Student: A methionine sits just past the lysine that typically carries biotin in proteins of this kind. What does a binder need to cover the surface around it? The target is a biotin/lipoyl-binding carrier protein from an Acidimicrobiales bacterium.

Its sequence is: MRQQAAIQSPQRAGGSSSAHSRGGAAAARLALRRPFAPGPSRRDNVLDVRAELTATVWKVVAEVGTAVAAGDDLLILESMKMEIPVTAPESGTLAEMHVAEGDSVAEGDVLAVVATS

The starting minibinder, 71 residues long, is: HPPPFTEEDLLEYERLLRELERIFEQAGGSEEVRKIFRVILRHIREAARRGRPPSAARPMVEAFRRIVEAR

Co-folded model of the target and the binder:
Amino acid sequence: MRQQAAIQSPQRAGGSSSAHSRGGAAAARLALRRPFAPGPSRRDNVLDVRAELTATVWKVVAEVGTAVAAGDDLLILESMKMEIPVTAPESGTLAEMHVAEGDSVAEGDVLAVVATS
Amino acid sequence: HPPPFTEEDLLEYERLLRELERIFEQAGGSEEVRKIFRVILRHIREAARRGRPPSAARPMVEAFRRIVEAR
Repeated sequence: MRQQAAIQSPQRAGGSSSAHSRGGAAAARLALRRPFAPGPSRRDNVLDVRAELTATVWKVVAEVGTAVAAGDDLLILESMKMEIPVTAPESGTLAEMHVAEGDSVAEGDVLAVVATS
Repeated sequence: HPPPFTEEDLLEYERLLRELERIFEQAGGSEEVRKIFRVILRHIREAARRGRPPSAARPMVEAFRRIVEAR
């Protein structure tokens, strides 16, 4: 018996994210409710990085054209006086930054685009 | 490859998640608080999965406590 405890963590599987997808297409779709599952409807080699909540852009950290690693901060949002980093979902190059410091954003707005090659 | 963090780090992450949930249960569940809770929860789980030290997650839990207690 090694450290197979990680393979025996079935309770995490019970927390499947199926609940996340139920609200997205309610009355408004494309009215523009937002699916927040990253990945499936992305363009090839390009990931849109979206706001997870209504917030203000506190600081833009990454520069367009630079390499980013998965988990690197791209920008910092502020909501209710709380700073919330927005991180690269995958490694790549920051291709676009759609917001500036001081901007207000709504949940689902595209903040940045990462080219993943 | 090596495990992403020590057993002490794992225990600290579990403690932070339990504390976050406890604060949320006390908060009464406004929609704004629920959205922030989900965002923080996702960030903590992502940081743990990436093997980052739990010290980066601790301030988010404390900030959430302040938000809830100020309401």

Tutor: Every structure here is computed, and each binding outcome is inferred from those models rather than measured. Each design is compared with its parent, the best design so far.

Student: What does K35->E do in the binder's second helix?

Tutor: It is predicted to be tolerated, with no gain, so we keep the starting design. Neither docks convincingly, leaving no contacts to compare.

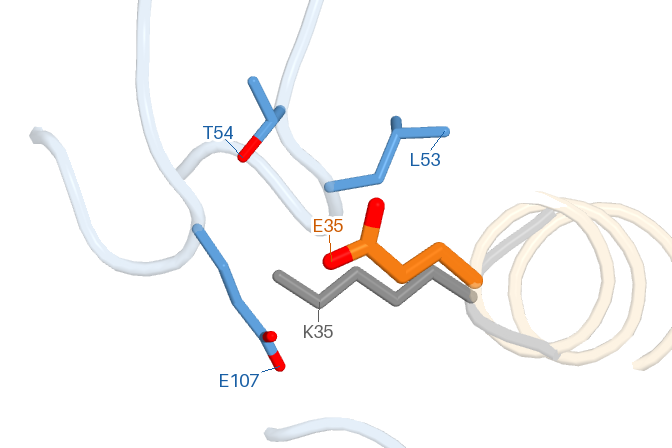
K35->E near target L53, T54 and E107, with the old side chain gray, the new one orange and target residues blue. The close-ups each come from a single predicted structure, whose polar contacts are dashed; the text goes by what most predictions agree on, which may be fewer bonds.

Student: What about E32->R in helix 2, R52->P in a loop, and A63->L and I67->L in helix 3?

Tutor: Predicted affinity falls, and the set is dropped. With no reliable placement before or after, contacts cannot explain why.

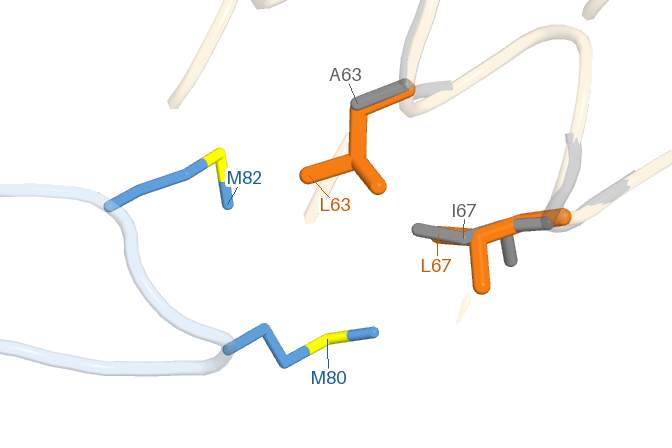
I67->L and A63->L near target M80 and M82.

Student: And R71->S, at the binder's tail?

Tutor: It comes out level in the prediction. Removing that positive side chain leaves the docking uncertain, and the parent stays.

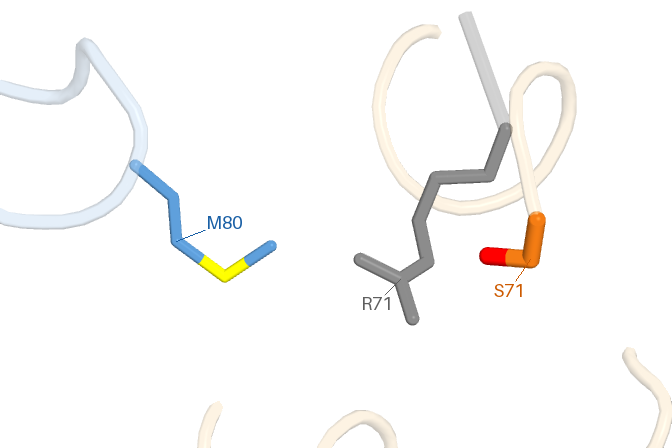
R71->S near target M80.

Student: Suppose K35->E joins I40->F and R42->T in helix 2, plus A63->K?

Tutor: That combination is predicted to be damaging. There is still no dependable interface, and no single mutation can be blamed.

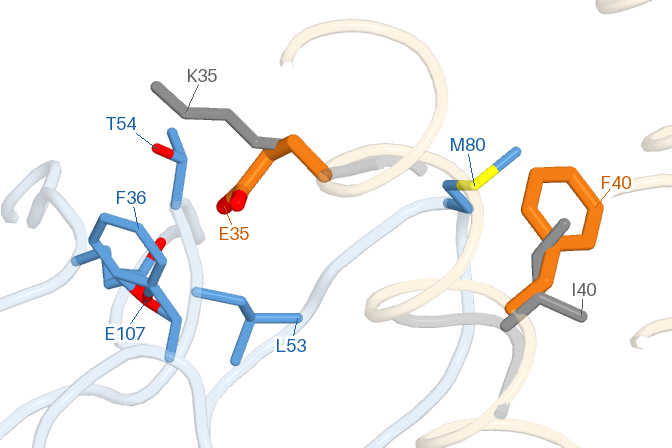
K35->E and I40->F with target F36, L53, T54, M80 and E107.

Student: How about H43->G and R50->E in helix 2, with A63->R and R71->K?

Tutor: This design comes out behind in the prediction. Glycine can destabilize a helix, but without a trustworthy pose that is only a guess.

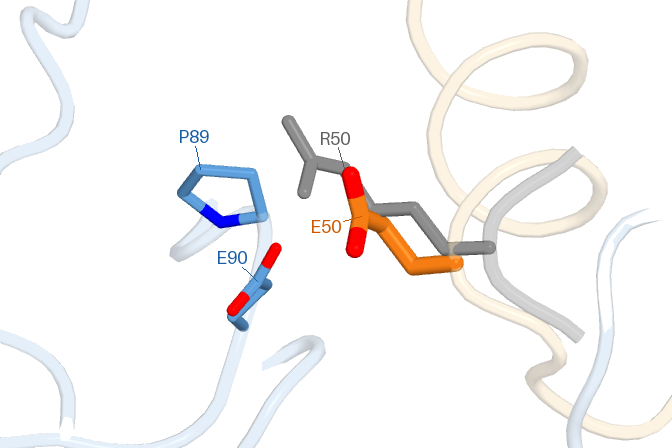
R50->E near target P89 and E90.

Student: What happens with E46->R in helix 2?

Tutor: Predicted affinity rises, and this becomes the parent. The binder now has a well-defined pose, with its R46 forming a salt bridge to target E52. The swap plausibly turns repulsion between two glutamates into attraction.

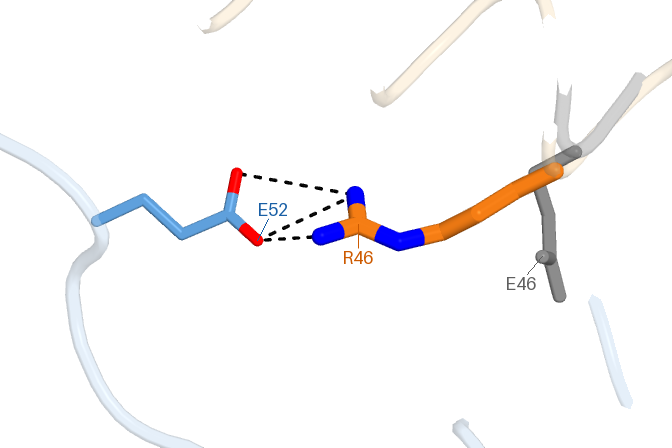
E46->R beside target E52.

Student: On that parent, what do H43->L, R50->L, R52->E and A63->L do?

Tutor: They are predicted to be severely damaging. In the parent, binder H43 rests on target P85, and binder A63 on target M82. Binder R50 lies against target G71 and hydrogen-bonds to the target backbone at A88, while binder R52 grazes the same glycine. With all four replaced, the docking becomes unreliable, and any of them could be responsible.

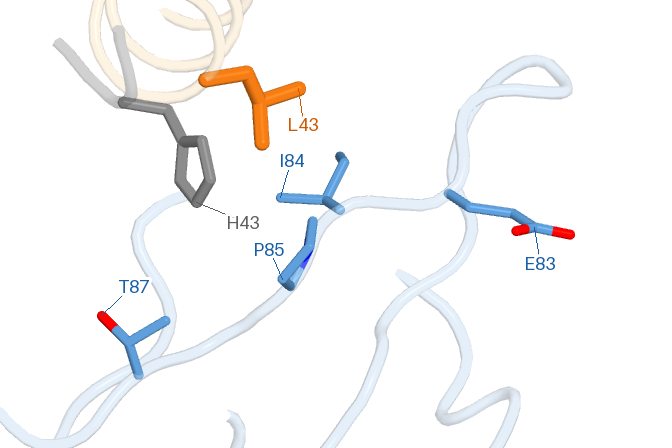
H43->L with target E83, I84, P85 and T87.

Student: And H43->N alone?

Tutor: Predicted affinity falls steeply, and the defined pose is lost. Asparagine is polar too, but lacks histidine's ring, which may be what suits the face of target P85.

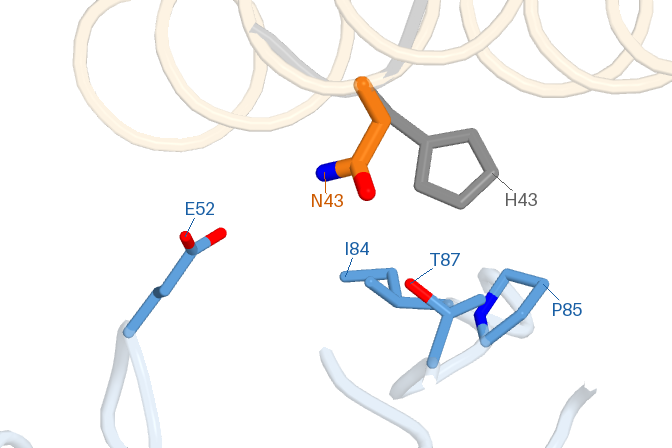
H43->N with target E52, I84, P85 and T87.

Student: What about I36->L in helix 2?

Tutor: It comes out far ahead in the prediction and is carried forward. Binder I36 touches target M80, whereas leucine meets both M80 and M82 as the pose shifts. Leucine branches farther from the backbone, which probably fits these flexible, nonpolar methionines better.

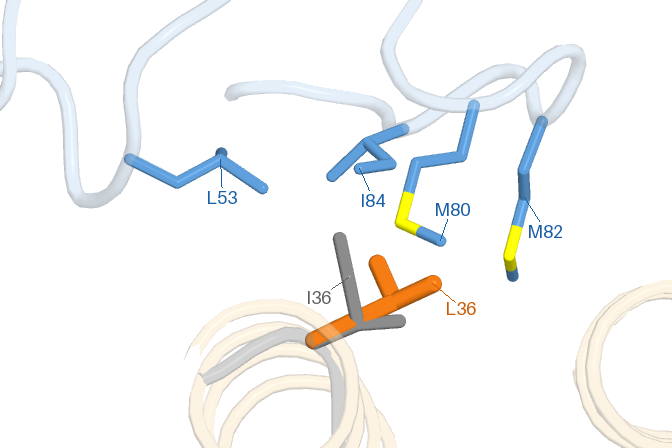
I36->L with target L53, M80, M82 and I84.

Student: A turn along the helix, how does V39->Q fare?

Tutor: It is predicted to be very damaging. The valine sits against target E52 and L53, while the glutamine design has no settled placement. A longer, polar side chain may be hard to bury there.

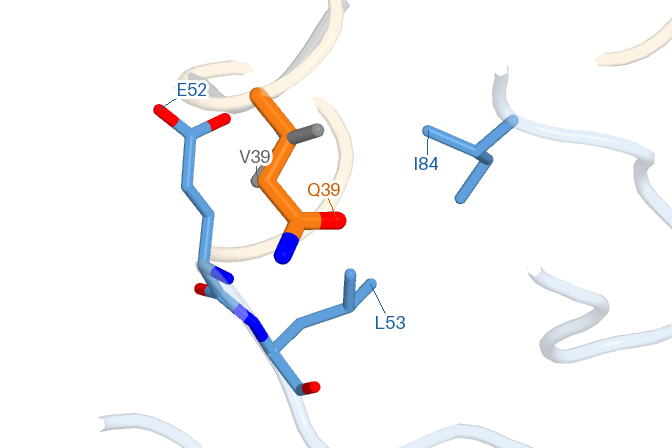
V39->Q with target E52, L53 and I84.

Student: And L36->K?

Tutor: Predicted affinity falls sharply, and no clear docking remains. Lysine would put a charge where leucine nestles against target M80 and M82, likely a costly place to shed water.

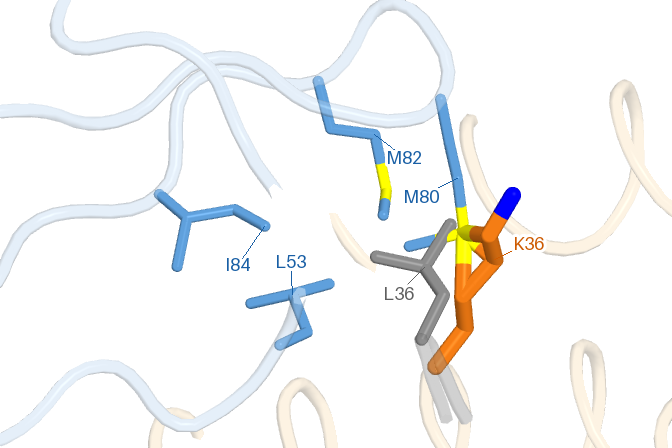
L36->K with target L53, M80, M82 and I84.

Student: What if E14->R in helix 1 comes with K35->F, L36->M and R49->A in helix 2?

Tutor: The design comes out far behind in the prediction, with no credible pose. Binder E14 and R49 have no consistent partners in the parent. Binder K35, however, leans on target L53 and forms a salt bridge with target E107, and binder L36 contacts the methionines. Those two positions are the likelier causes, though neither mutation is isolated.

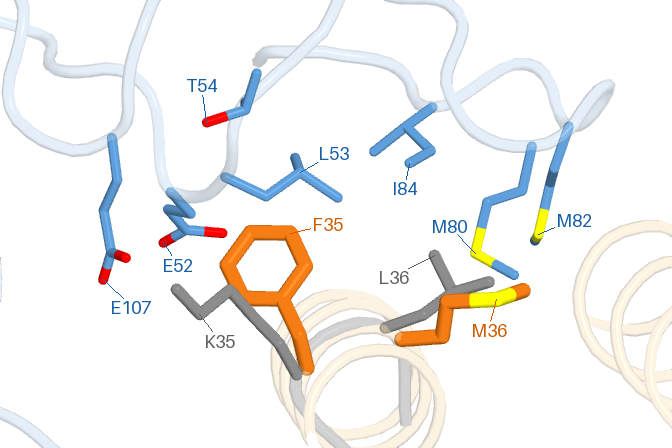
L36->M and K35->F with target residues including L53, M80, M82 and E107.

Student: What does R46->Y do?

Tutor: It is predicted to be strongly damaging. The salt bridge to target E52 disappears, the binder shifts, and tyrosine only brushes target T87 and P89. Since arginine also beats glutamate here, positive charge seems to be what matters.

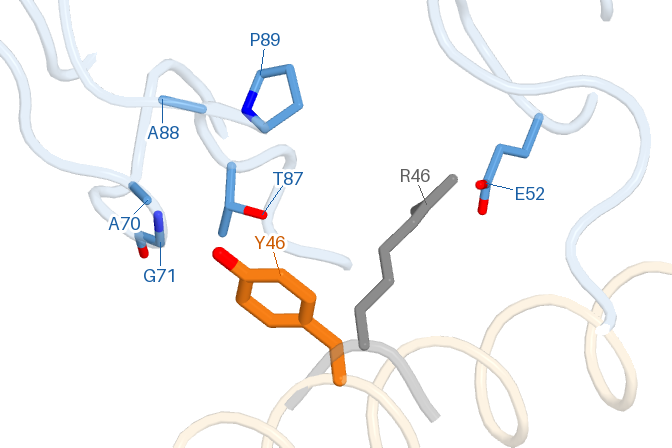
R46->Y with target residues including E52, T87 and P89.

Student: And H43->E?

Tutor: Predicted affinity falls a long way, and the placement becomes uncertain. As with asparagine, the ring that covers target P85 is gone. A negative charge near target E52 may add to the cost.

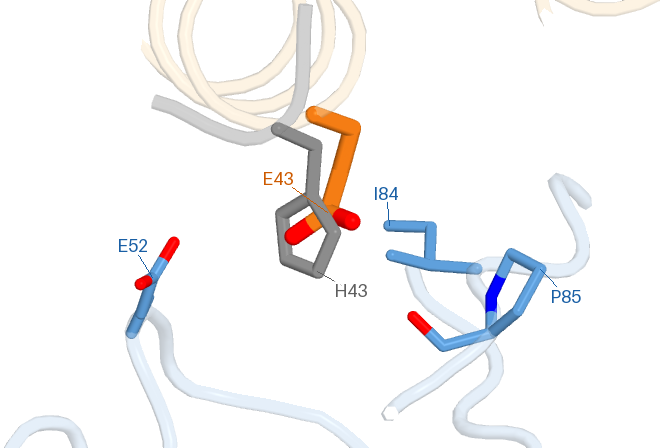
H43->E with target E52, I84 and P85.

Student: Back at the tail, how does R71->Q do?

Tutor: It is predicted to be advantageous, and joins R46 and L36 in the parent. The pose shifts, but both side chains merely skim target M80, so the contacts do not account for the gain.

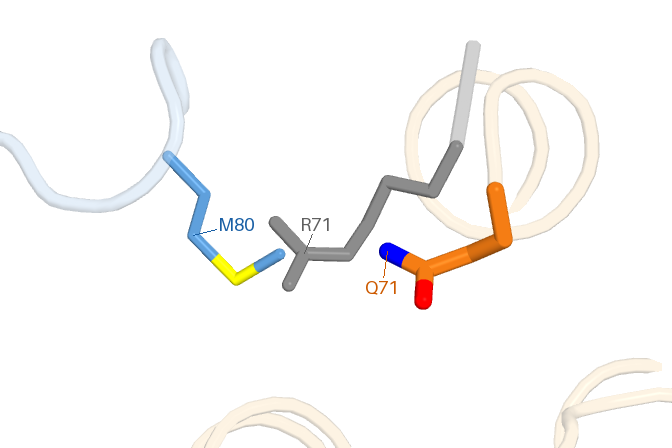
R71->Q near target M80.

Student: What does V39->Q do on this parent?

Tutor: Again it comes out far behind in the prediction. Valine's contacts with target E52 and L53 give way to an unresolved pose, reinforcing the inference that this spot suits a compact, nonpolar residue.

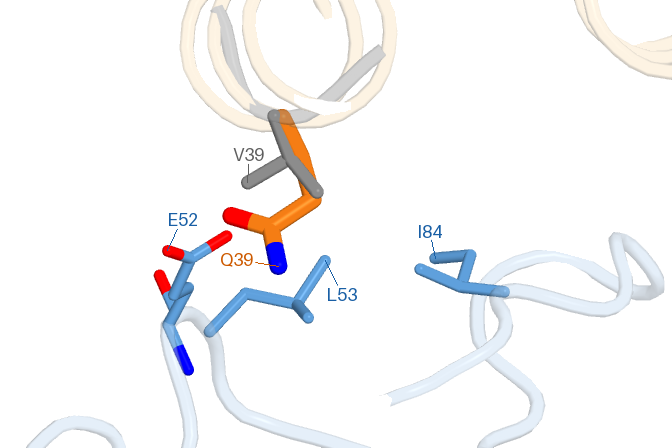
V39->Q beside target E52, L53 and I84.

Student: How about I44->L in helix 2, together with R50->Y, R52->K and I67->V?

Tutor: Predicted affinity rises, and all four are kept. Binder position 44 has no lasting target contact either way. Binder Y50 lies on target A70 and G71, as arginine does in the parent. Binder K52 retains the contact with target G71 and the salt bridge to target D72, but loses a hydrogen bond to the target backbone at A70. Binder V67, like isoleucine, meets target M80 and M82. A flat ring may suit the small alanine and glycine, but the contacts change too little to explain the gain, and no mutation earns the credit alone.

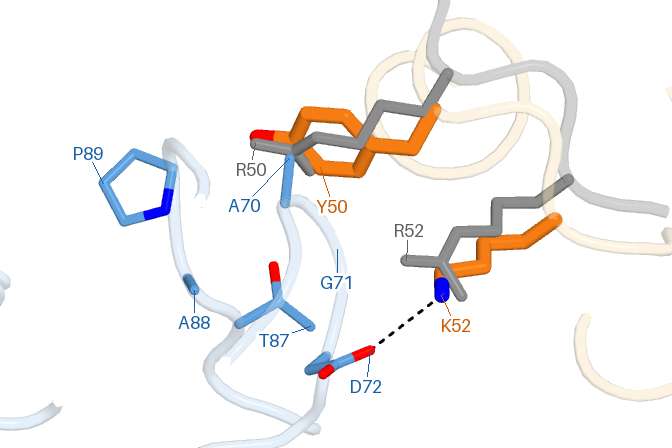
R50->Y and R52->K with target residues including A70, G71 and D72.

Student: Which design is best overall?

Tutor: That one, carrying I36->L, I44->L, E46->R, R50->Y, R52->K, I67->V and R71->Q. It comes out far ahead of the start in the prediction, with a confidently modelled interface.

Its sequence is: HPPPFTEEDLLEYERLLRELERIFEQAGGSEEVRKLFRVILRHLRRAARYGKPPSAARPMVEAFRRVVEAQ

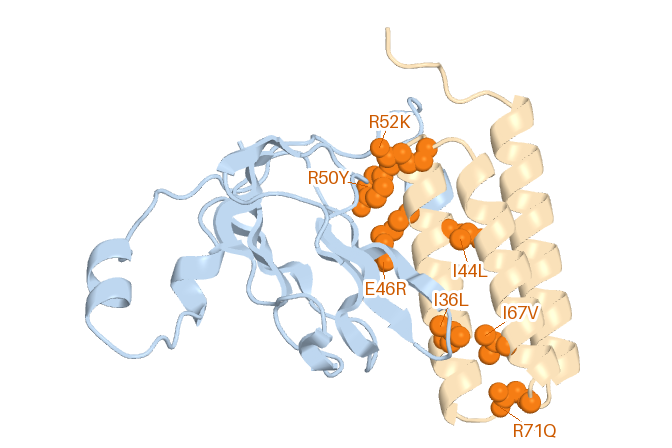
The final complex, with the target pale blue, the binder pale orange and side chains that differ from the start as orange spheres.

Student: So what does this target want from a binder?

Tutor: The predictions favor nonpolar cover for target M80 and M82, supplied by binder L36 and I40 in helix 2 and M60, A63, F64 and V67 in helix 3. Leucine at 36, which also reaches target I84, has the clearest support, while the others are never varied alone. Nearby, they favor compact binder V39 against target E52 and L53, and the ring of binder H43 on target P85.

Around that core, the models pair positive binder residues with the target's acids: R42 and R46 with target E52, K35 with target E107, and K52 with target D72. Of these, only R46 has its benefit isolated. The predictions argue against lysine at binder position 36, glutamine at 39, asparagine or glutamate at 43, and glutamate or tyrosine at 46.